Interviewer: The target is a helix-turn-helix transcriptional regulator from Betaproteobacteria, possibly just one domain of it: MLQTSTKAVAPAPPWAGAAPEAWSPGTLLARALDEVDFGIVLLADDGEVMHLNHRARHALRAGQGLQLTDNRLRTSDPRSMAHLQHALHDAAQRGLRRLLALGQGDDRQLAALVPVQPGVAALLLGRSSVCEDLSLQCFARNHELTAAETRVLAALGRGVTPAEIAREQGVKISTVRTQISAIRQKTGTGTITALVRLVAGLPPMVGALRA

The starting design is a 70-residue minibinder: SDTGARLYEELAEEYPSPRRRKAQMALLPIALDLIPGRSGLFDRWQAGDEEEQIRISQEALQIAYDRLSS

A model of the two together, with the target as the first chain:
Amino acid sequence: MLQTSTKAVAPAPPWAGAAPEAWSPGTLLARALDEVDFGIVLLADDGEVMHLNHRARHALRAGQGLQLTDNRLRTSDPRSMAHLQHALHDAAQRGLRRLLALGQGDDRQLAALVPVQPGVAALLLGRSSVCEDLSLQCFARNHELTAAETRVLAALGRGVTPAEIAREQGVKISTVRTQISAIRQKTGTGTITALVRLVAGLPPMVGALRA
Amino acid sequence: SDTGARLYEELAEEYPSPRRRKAQMALLPIALDLIPGRSGLFDRWQAGDEEEQIRISQEALQIAYDRLSS
Repeated sequence: MLQTSTKAVAPAPPWAGAAPEAWSPGTLLARALDEVDFGIVLLADDGEVMHLNHRARHALRAGQGLQLTDNRLRTSDPRSMAHLQHALHDAAQRGLRRLLALGQGDDRQLAALVPVQPGVAALLLGRSSVCEDLSLQCFARNHELTAAETRVLAALGRGVTPAEIAREQGVKISTVRTQISAIRQKTGTGTITALVRLVAGLPPMVGALRA
Repeated sequence: SDTGARLYEELAEEYPSPRRRKAQMALLPIALDLIPGRSGLFDRWQAGDEEEQIRISQEALQIAYDRLSS
């Protein structure tokens, strides 16, 4: 089980509790993280959980494709697990921001891994949102996206990563990355994070994909 | 002299490892950037040297304290 602090904290009455000056710094941190409408998970590079906020604990209980076993984060399916492991390595060891999809079907949600320091990353759980096909087609037409680019954008909006798109489409990842660059140029977005946010409502912390 | 700086110094009691303390403290800039009206705090933290990361952590603690106490 994740422990946010080993020290005793001030008594924590429900919402009418002690003034903040009576809180330990760890309690203050936990309360601040609980005000965010996204799940936050602090992870070591082996998947060990160092912190969970309330939204993240809720996602685990709701069975949204995530579970905690022996204080390690795991996914419900092998494809998502491989994805998480690779993305966690990239974030924790190479300092790269990564997108991944968690869950299946209508419960599929985008998540971001952001580097914190060597061996540690933060997982940001997005809201469950799916880009409407009609809205995506209007967006693609307005920005003159090709059919191939529109398929890539649709997959990104559903939480599919560039590497997964490459595998599913039978092309090199460099081909997918070129298509993403073209989409960014045509839509005037400065980062893949901004592009995905326009389509799927991801947290603003999602950064550029690894080149 | 201010509450953010004081709270940062007290972190040694909860996270005696400087590495673990730094990792836990990065969560505040992340969270604050997800709240409307804040931007770029985590990017500054991530780009900064150790001294800048401490200053940003103190700033983040102060903001969190002010927000939760009002």

Where does it sit?

Designer: It covers the target's helix around Pro25 to Glu35 and a neighbouring strand surface that includes Leu42, Met50, His51 and Val116. Binder helix 2 lies across the middle, flanked by helices 1, 3 and 4. Every structure and binding outcome here is a computational prediction, not a measurement.

Interviewer: Each design is compared with the parent, the best so far. What does Ala23Arg do? This helix 2 alanine makes a backbone hydrogen bond to the target's Gln117.

Designer: Predicted binding is much weaker. The arginine lies against the target's Leu42, Met50 and Val120, and the hydrogen bond disappears. A long, charged side chain probably crowds this greasy spot.

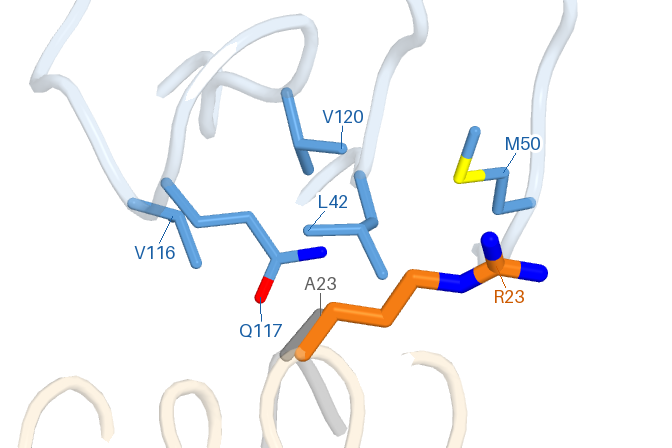
Ala23Arg near the target's Leu42, Met50, Gln117 and Val120, with the old side chain gray, the new one orange and target residues blue. In every panel, a dashed line is a polar contact in that particular model; the description keeps to bonds found in a majority of the models.

Interviewer: And Tyr15Ser, in the loop after helix 1? The tyrosine only grazes the target's Gly26 and Leu29.

Designer: That design is less likely to bind, by the model. Serine keeps no steady contact, and the binder's Trp45 and Tyr65 lose contacts too. The ring may brace the binder more than its light touch suggests.

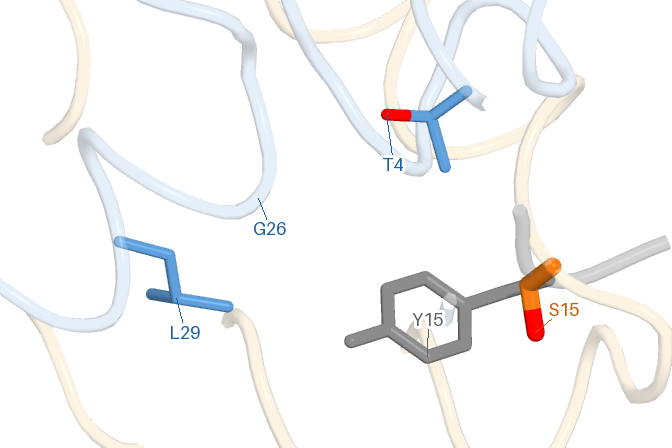
Tyr15Ser with the target's Gly26 and Leu29.

Interviewer: Back in helix 2, Ala26 brushes the target's Val116. What about Ala26Thr?

Designer: Predicted binding is essentially unchanged, so the parent stays. Threonine meets Val116 more fully, but the salt bridge from binder Asp43 to target Arg97 is among the contacts lost. Gains and losses seem to cancel.

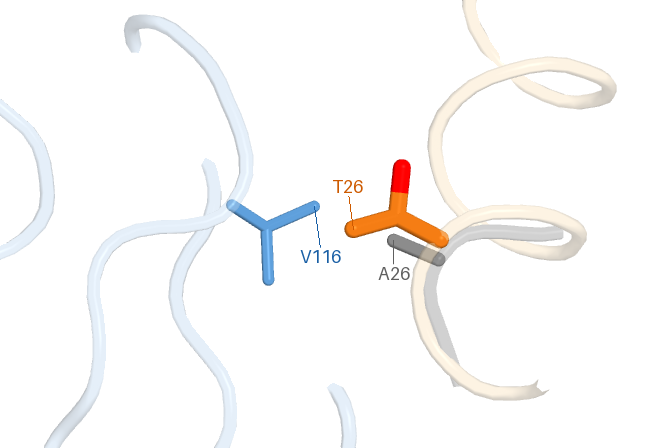
Ala26Thr beside the target's Val116.

Interviewer: Ala64, in helix 4, rests on the target's Leu28. How does Ala64Glu fare?

Designer: It is predicted to impair binding. Glutamate still touches that leucine and reaches the target's Ala32, but brings its negative charge close to the target's Glu35. Repulsion may contribute, as may putting a larger, polar group on a hydrophobic surface.

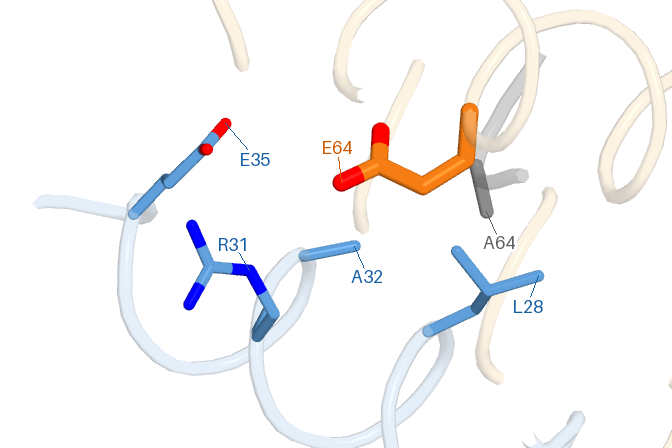
Ala64Glu among the target's Leu28, Arg31, Ala32 and Glu35.

Interviewer: Ala23Val returns to the alanine whose backbone bonds to the target's Gln117. What happens?

Designer: Predicted binding is greatly reduced. Valine touches the target's Leu42, Met50, Gln117 and Val120, yet binder residues 19 and 23 both lose their backbone hydrogen bonds to Gln117. Since arginine and valine both do badly, I infer that space is the constraint: a small side chain lets the backbone come close.

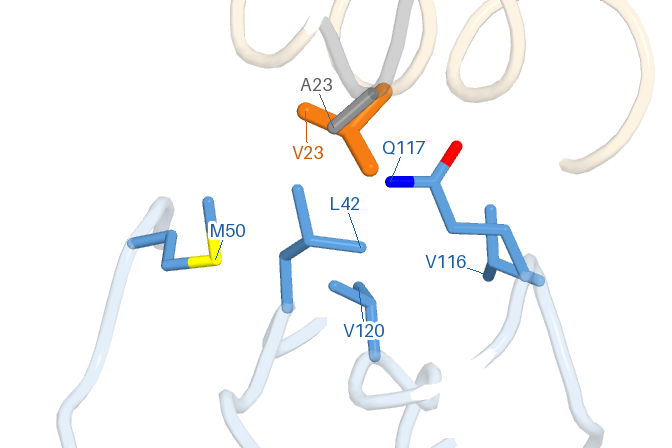
Ala23Val with the target's Leu42, Met50, Gln117 and Val120.

Interviewer: Glu14, in helix 1, hydrogen-bonds to the target's Ser24 and the backbone of Gly26. What comes of Glu14Ala?

Designer: The model makes it less likely to bind. Alanine cannot form those side-chain bonds and has no lasting contact. A carboxylate suits the exposed backbone amides at the start of a helix, so glutamate probably helps secure this edge.

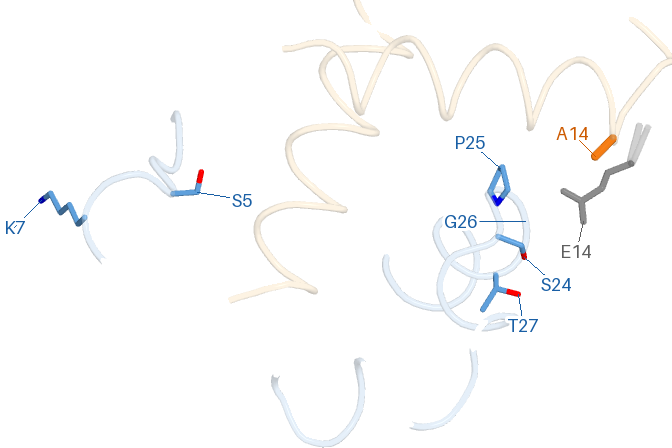
Glu14Ala near the target's Ser24, Pro25, Gly26 and Thr27.

Interviewer: The binder has its own Leu28, in helix 2, against the target's Leu29. What does Leu28Glu do?

Designer: Predicted binding is far weaker. The model cannot place this binder reliably, so there are no new contacts to interpret. Presumably a charge is a poor replacement in a snug leucine-to-leucine fit.

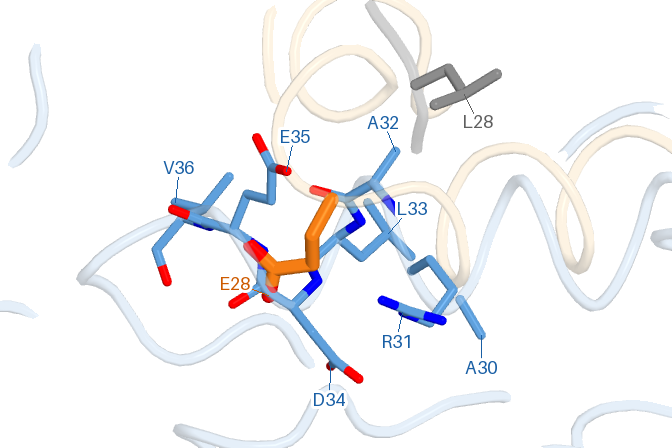
Leu28Glu laid onto the parent's pose, with target residues Ala30 through Val36.

Interviewer: One turn along, Ala31 lightly touches the target's Leu33, Val36 and Ile40. What about Ala31Lys?

Designer: It is predicted to impair binding severely, and again the binder's position is uncertain. Lysine would probably have to fit its length and charge among hydrophobic side chains. A light contact need not mean spare room.

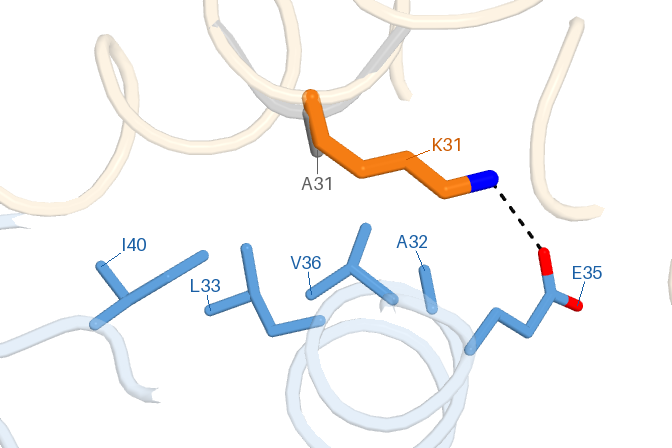
Ala31Lys near the target's Leu33, Val36 and Ile40.

Interviewer: Leu28Tyr puts a ring where the binder's leucine meets the target's Leu29. What follows?

Designer: Predicted binding is reduced. Tyrosine keeps that contact, but helix 1 loosens: binder Glu10 leaves the target's Pro25, and Glu14 loses its bond to Gly26. The bulkier ring may push the surfaces out of register.

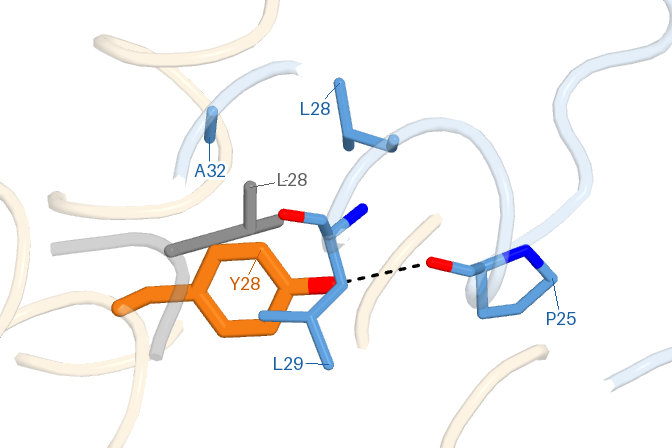
Leu28Tyr with the target's Pro25, Leu28, Leu29 and Ala32.

Interviewer: Leu34, at the end of helix 2, touches the target's Val36, Phe38, Pro203 and Pro204. How does Leu34Gln do?

Designer: Predicted binding is stronger, and this design becomes the parent. Glutamine retains the Phe38 contact, while binder Leu27 gains the target's Ile40 and binder Leu68 gains the target's Leu28. The contacts don't clearly explain the improvement. Perhaps a polar tip suits this edge and lets the rest settle.

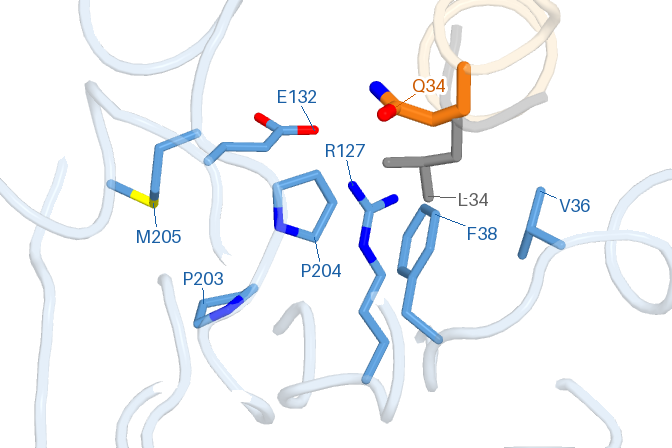
Leu34Gln near the target's Val36, Phe38, Pro203 and Pro204.

Interviewer: On that parent, what does Ala64Asn do to the alanine resting on the target's Leu28?

Designer: The design is much less likely to bind, by the model, which finds no dependable placement for it. Asparagine is neutral, so repulsion cannot explain both substitutions here. Added size and polarity are the likelier shared problem, and asparagine is also a poorer helix former than alanine.

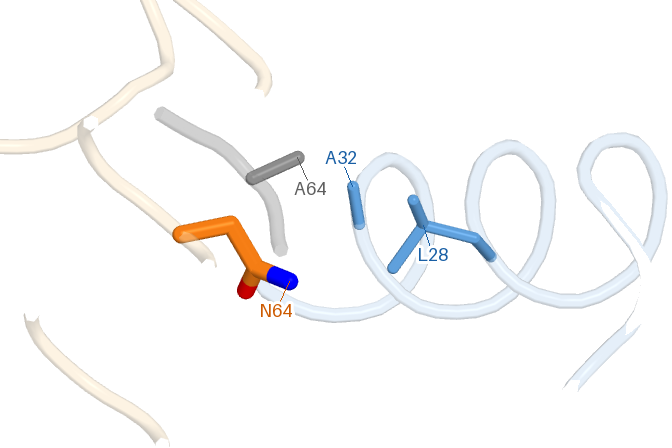
Ala64Asn laid onto the parent's pose, beside the target's Leu28 and Ala32.

Interviewer: Leu11, in helix 1, sits against the target's Pro25. What about Leu11Lys?

Designer: Predicted binding drops sharply. Lysine makes no stable contact and the binder shifts. Its Leu7 and Glu10 leave Pro25, and its Leu61 moves onto the target's Leu28 and Leu29. Leucine on the proline ring appears to hold helix 1 in place.

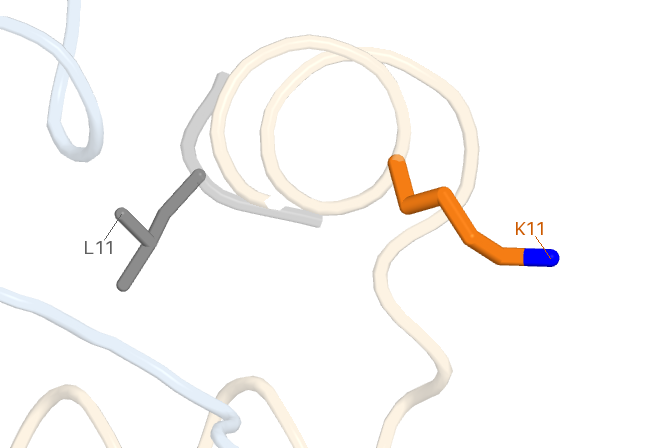
Leu11Lys with the parent laid onto the new pose, where no target residue is close enough to be drawn.

Interviewer: Leu27, midway along helix 2, reaches the target's Leu33, Ile40, Leu42 and His51. What happens with Leu27Ala?

Designer: Predicted binding is weaker. Alanine still touches Leu33 and Leu42 but falls short of Ile40 and His51. Neighbouring binder residues pick up contacts, apparently too little to make up for an underfilled hydrophobic pocket.

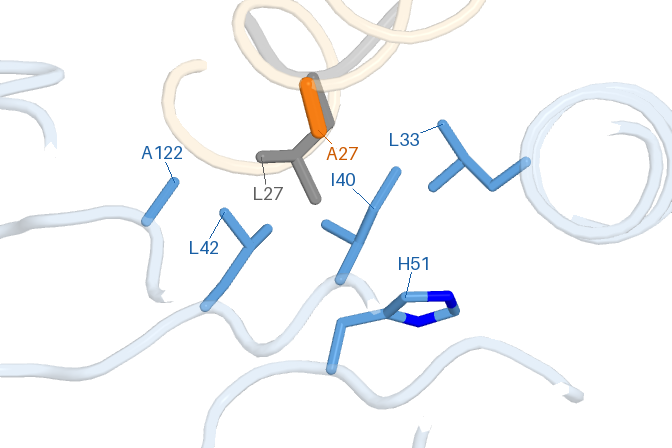
Leu27Ala among the target's Leu33, Ile40, Leu42 and His51.

Interviewer: Nearby, binder Gln24 touches the target's Leu42 and His51 and hydrogen-bonds to the backbone of Met50. How does Gln24Leu fare?

Designer: It is predicted to improve binding and is carried forward in the new parent. Leucine gives up the hydrogen bond, keeps Leu42 and His51, and adds the target's Leu29. In these largely nonpolar surroundings, extending the hydrophobic patch seems worth more than the bond.

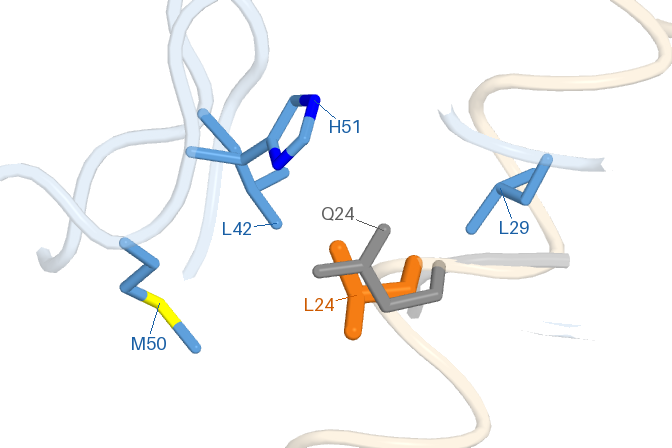
Gln24Leu with the target's Leu29, Leu42, Met50 and His51.

Interviewer: And Leu28Phe, at the binder leucine that contacts the target's Leu29?

Designer: By the model, it is far less likely to bind. Phenylalanine touches the target's Leu29 and Ala32, but binder Ala26 loses the target's Val116, and binder Leu68 loses the target's Leu28. With glutamate and tyrosine also doing worse, this position seems to need leucine's shape as well as its hydrophobicity.

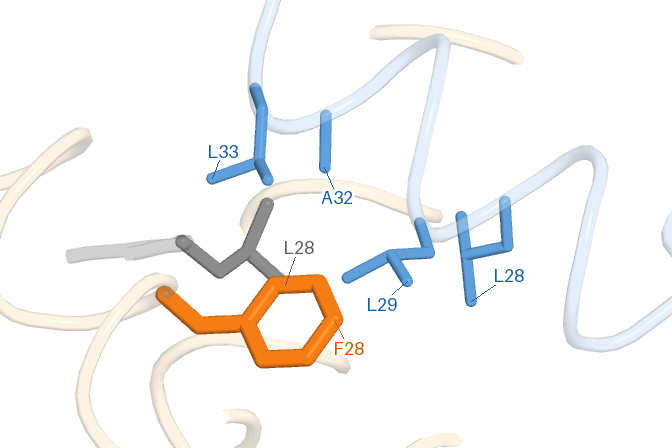
Leu28Phe near the target's Leu28, Leu29, Ala32 and Leu33.

Interviewer: In the current parent, Tyr65 of helix 4 just skims the target's Leu28. What does Tyr65His do?

Designer: Predicted binding stays about the same, and the parent is kept. Histidine makes only glancing contact with the target's Glu21 and Leu28. Neither ring seems to contribute much here.

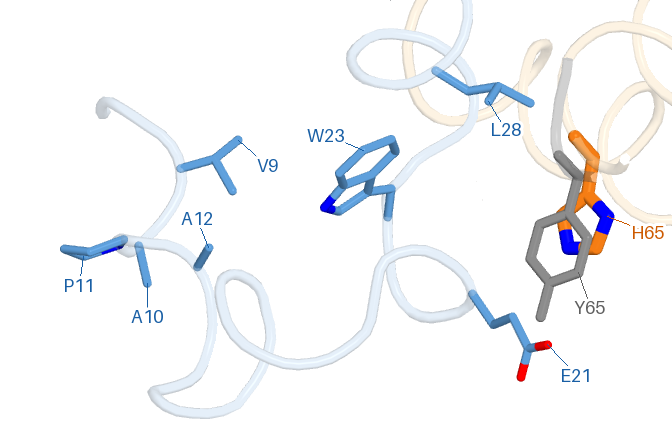
Tyr65His with the target's Glu21, Trp23 and Leu28.

Interviewer: Which design comes out best overall?

Designer: The one carrying Gln24Leu/Leu34Gln. Its predicted binding is much stronger than the starting design's, and the model is confident in its interface. Its sequence is: SDTGARLYEELAEEYPSPRRRKALMALLPIALDQIPGRSGLFDRWQAGDEEEQIRISQEALQIAYDRLSS

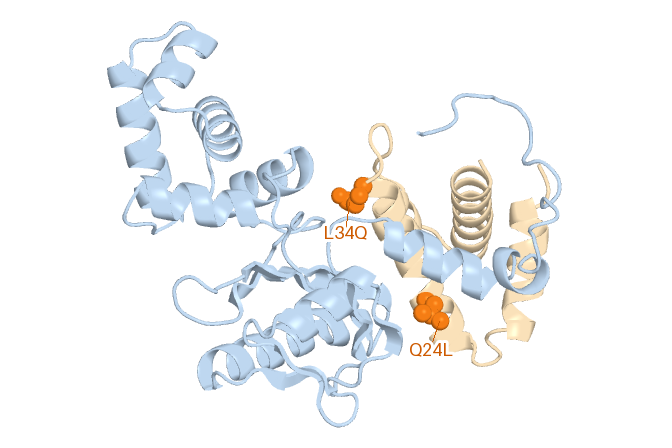
The whole final complex, with the target pale blue, the binder pale orange and the side chains that differ from the start as orange spheres.

Interviewer: So what does this target want from a binder?

Designer: The predictions favor a closely fitted hydrophobic face on helix 2, with leucines at binder positions 24, 27 and 28 covering the target's Leu29, Leu33, Ile40, Leu42 and His51. They favor alanine at binder positions 23, 31 and 64, where room appears tight, and glutamine over leucine at 34.

On the helix 1 side, they favor keeping binder Leu11 on the target's Pro25, Glu14 bonded to the backbone of the target's Gly26, and Tyr15 alongside. Binder Asp43 and Gln46 engage the target's Arg97, and binder Arg67 pairs with the target's Glu35, though no substitution tests those directly. Positions 26 and 65 tolerate the modest changes tried.

The predictions argue against charges in the hydrophobic contacts, aromatic rings at binder position 28, shrinking Leu27, and enlarging the close-fitting alanines, even when a bigger side chain touches more of the target.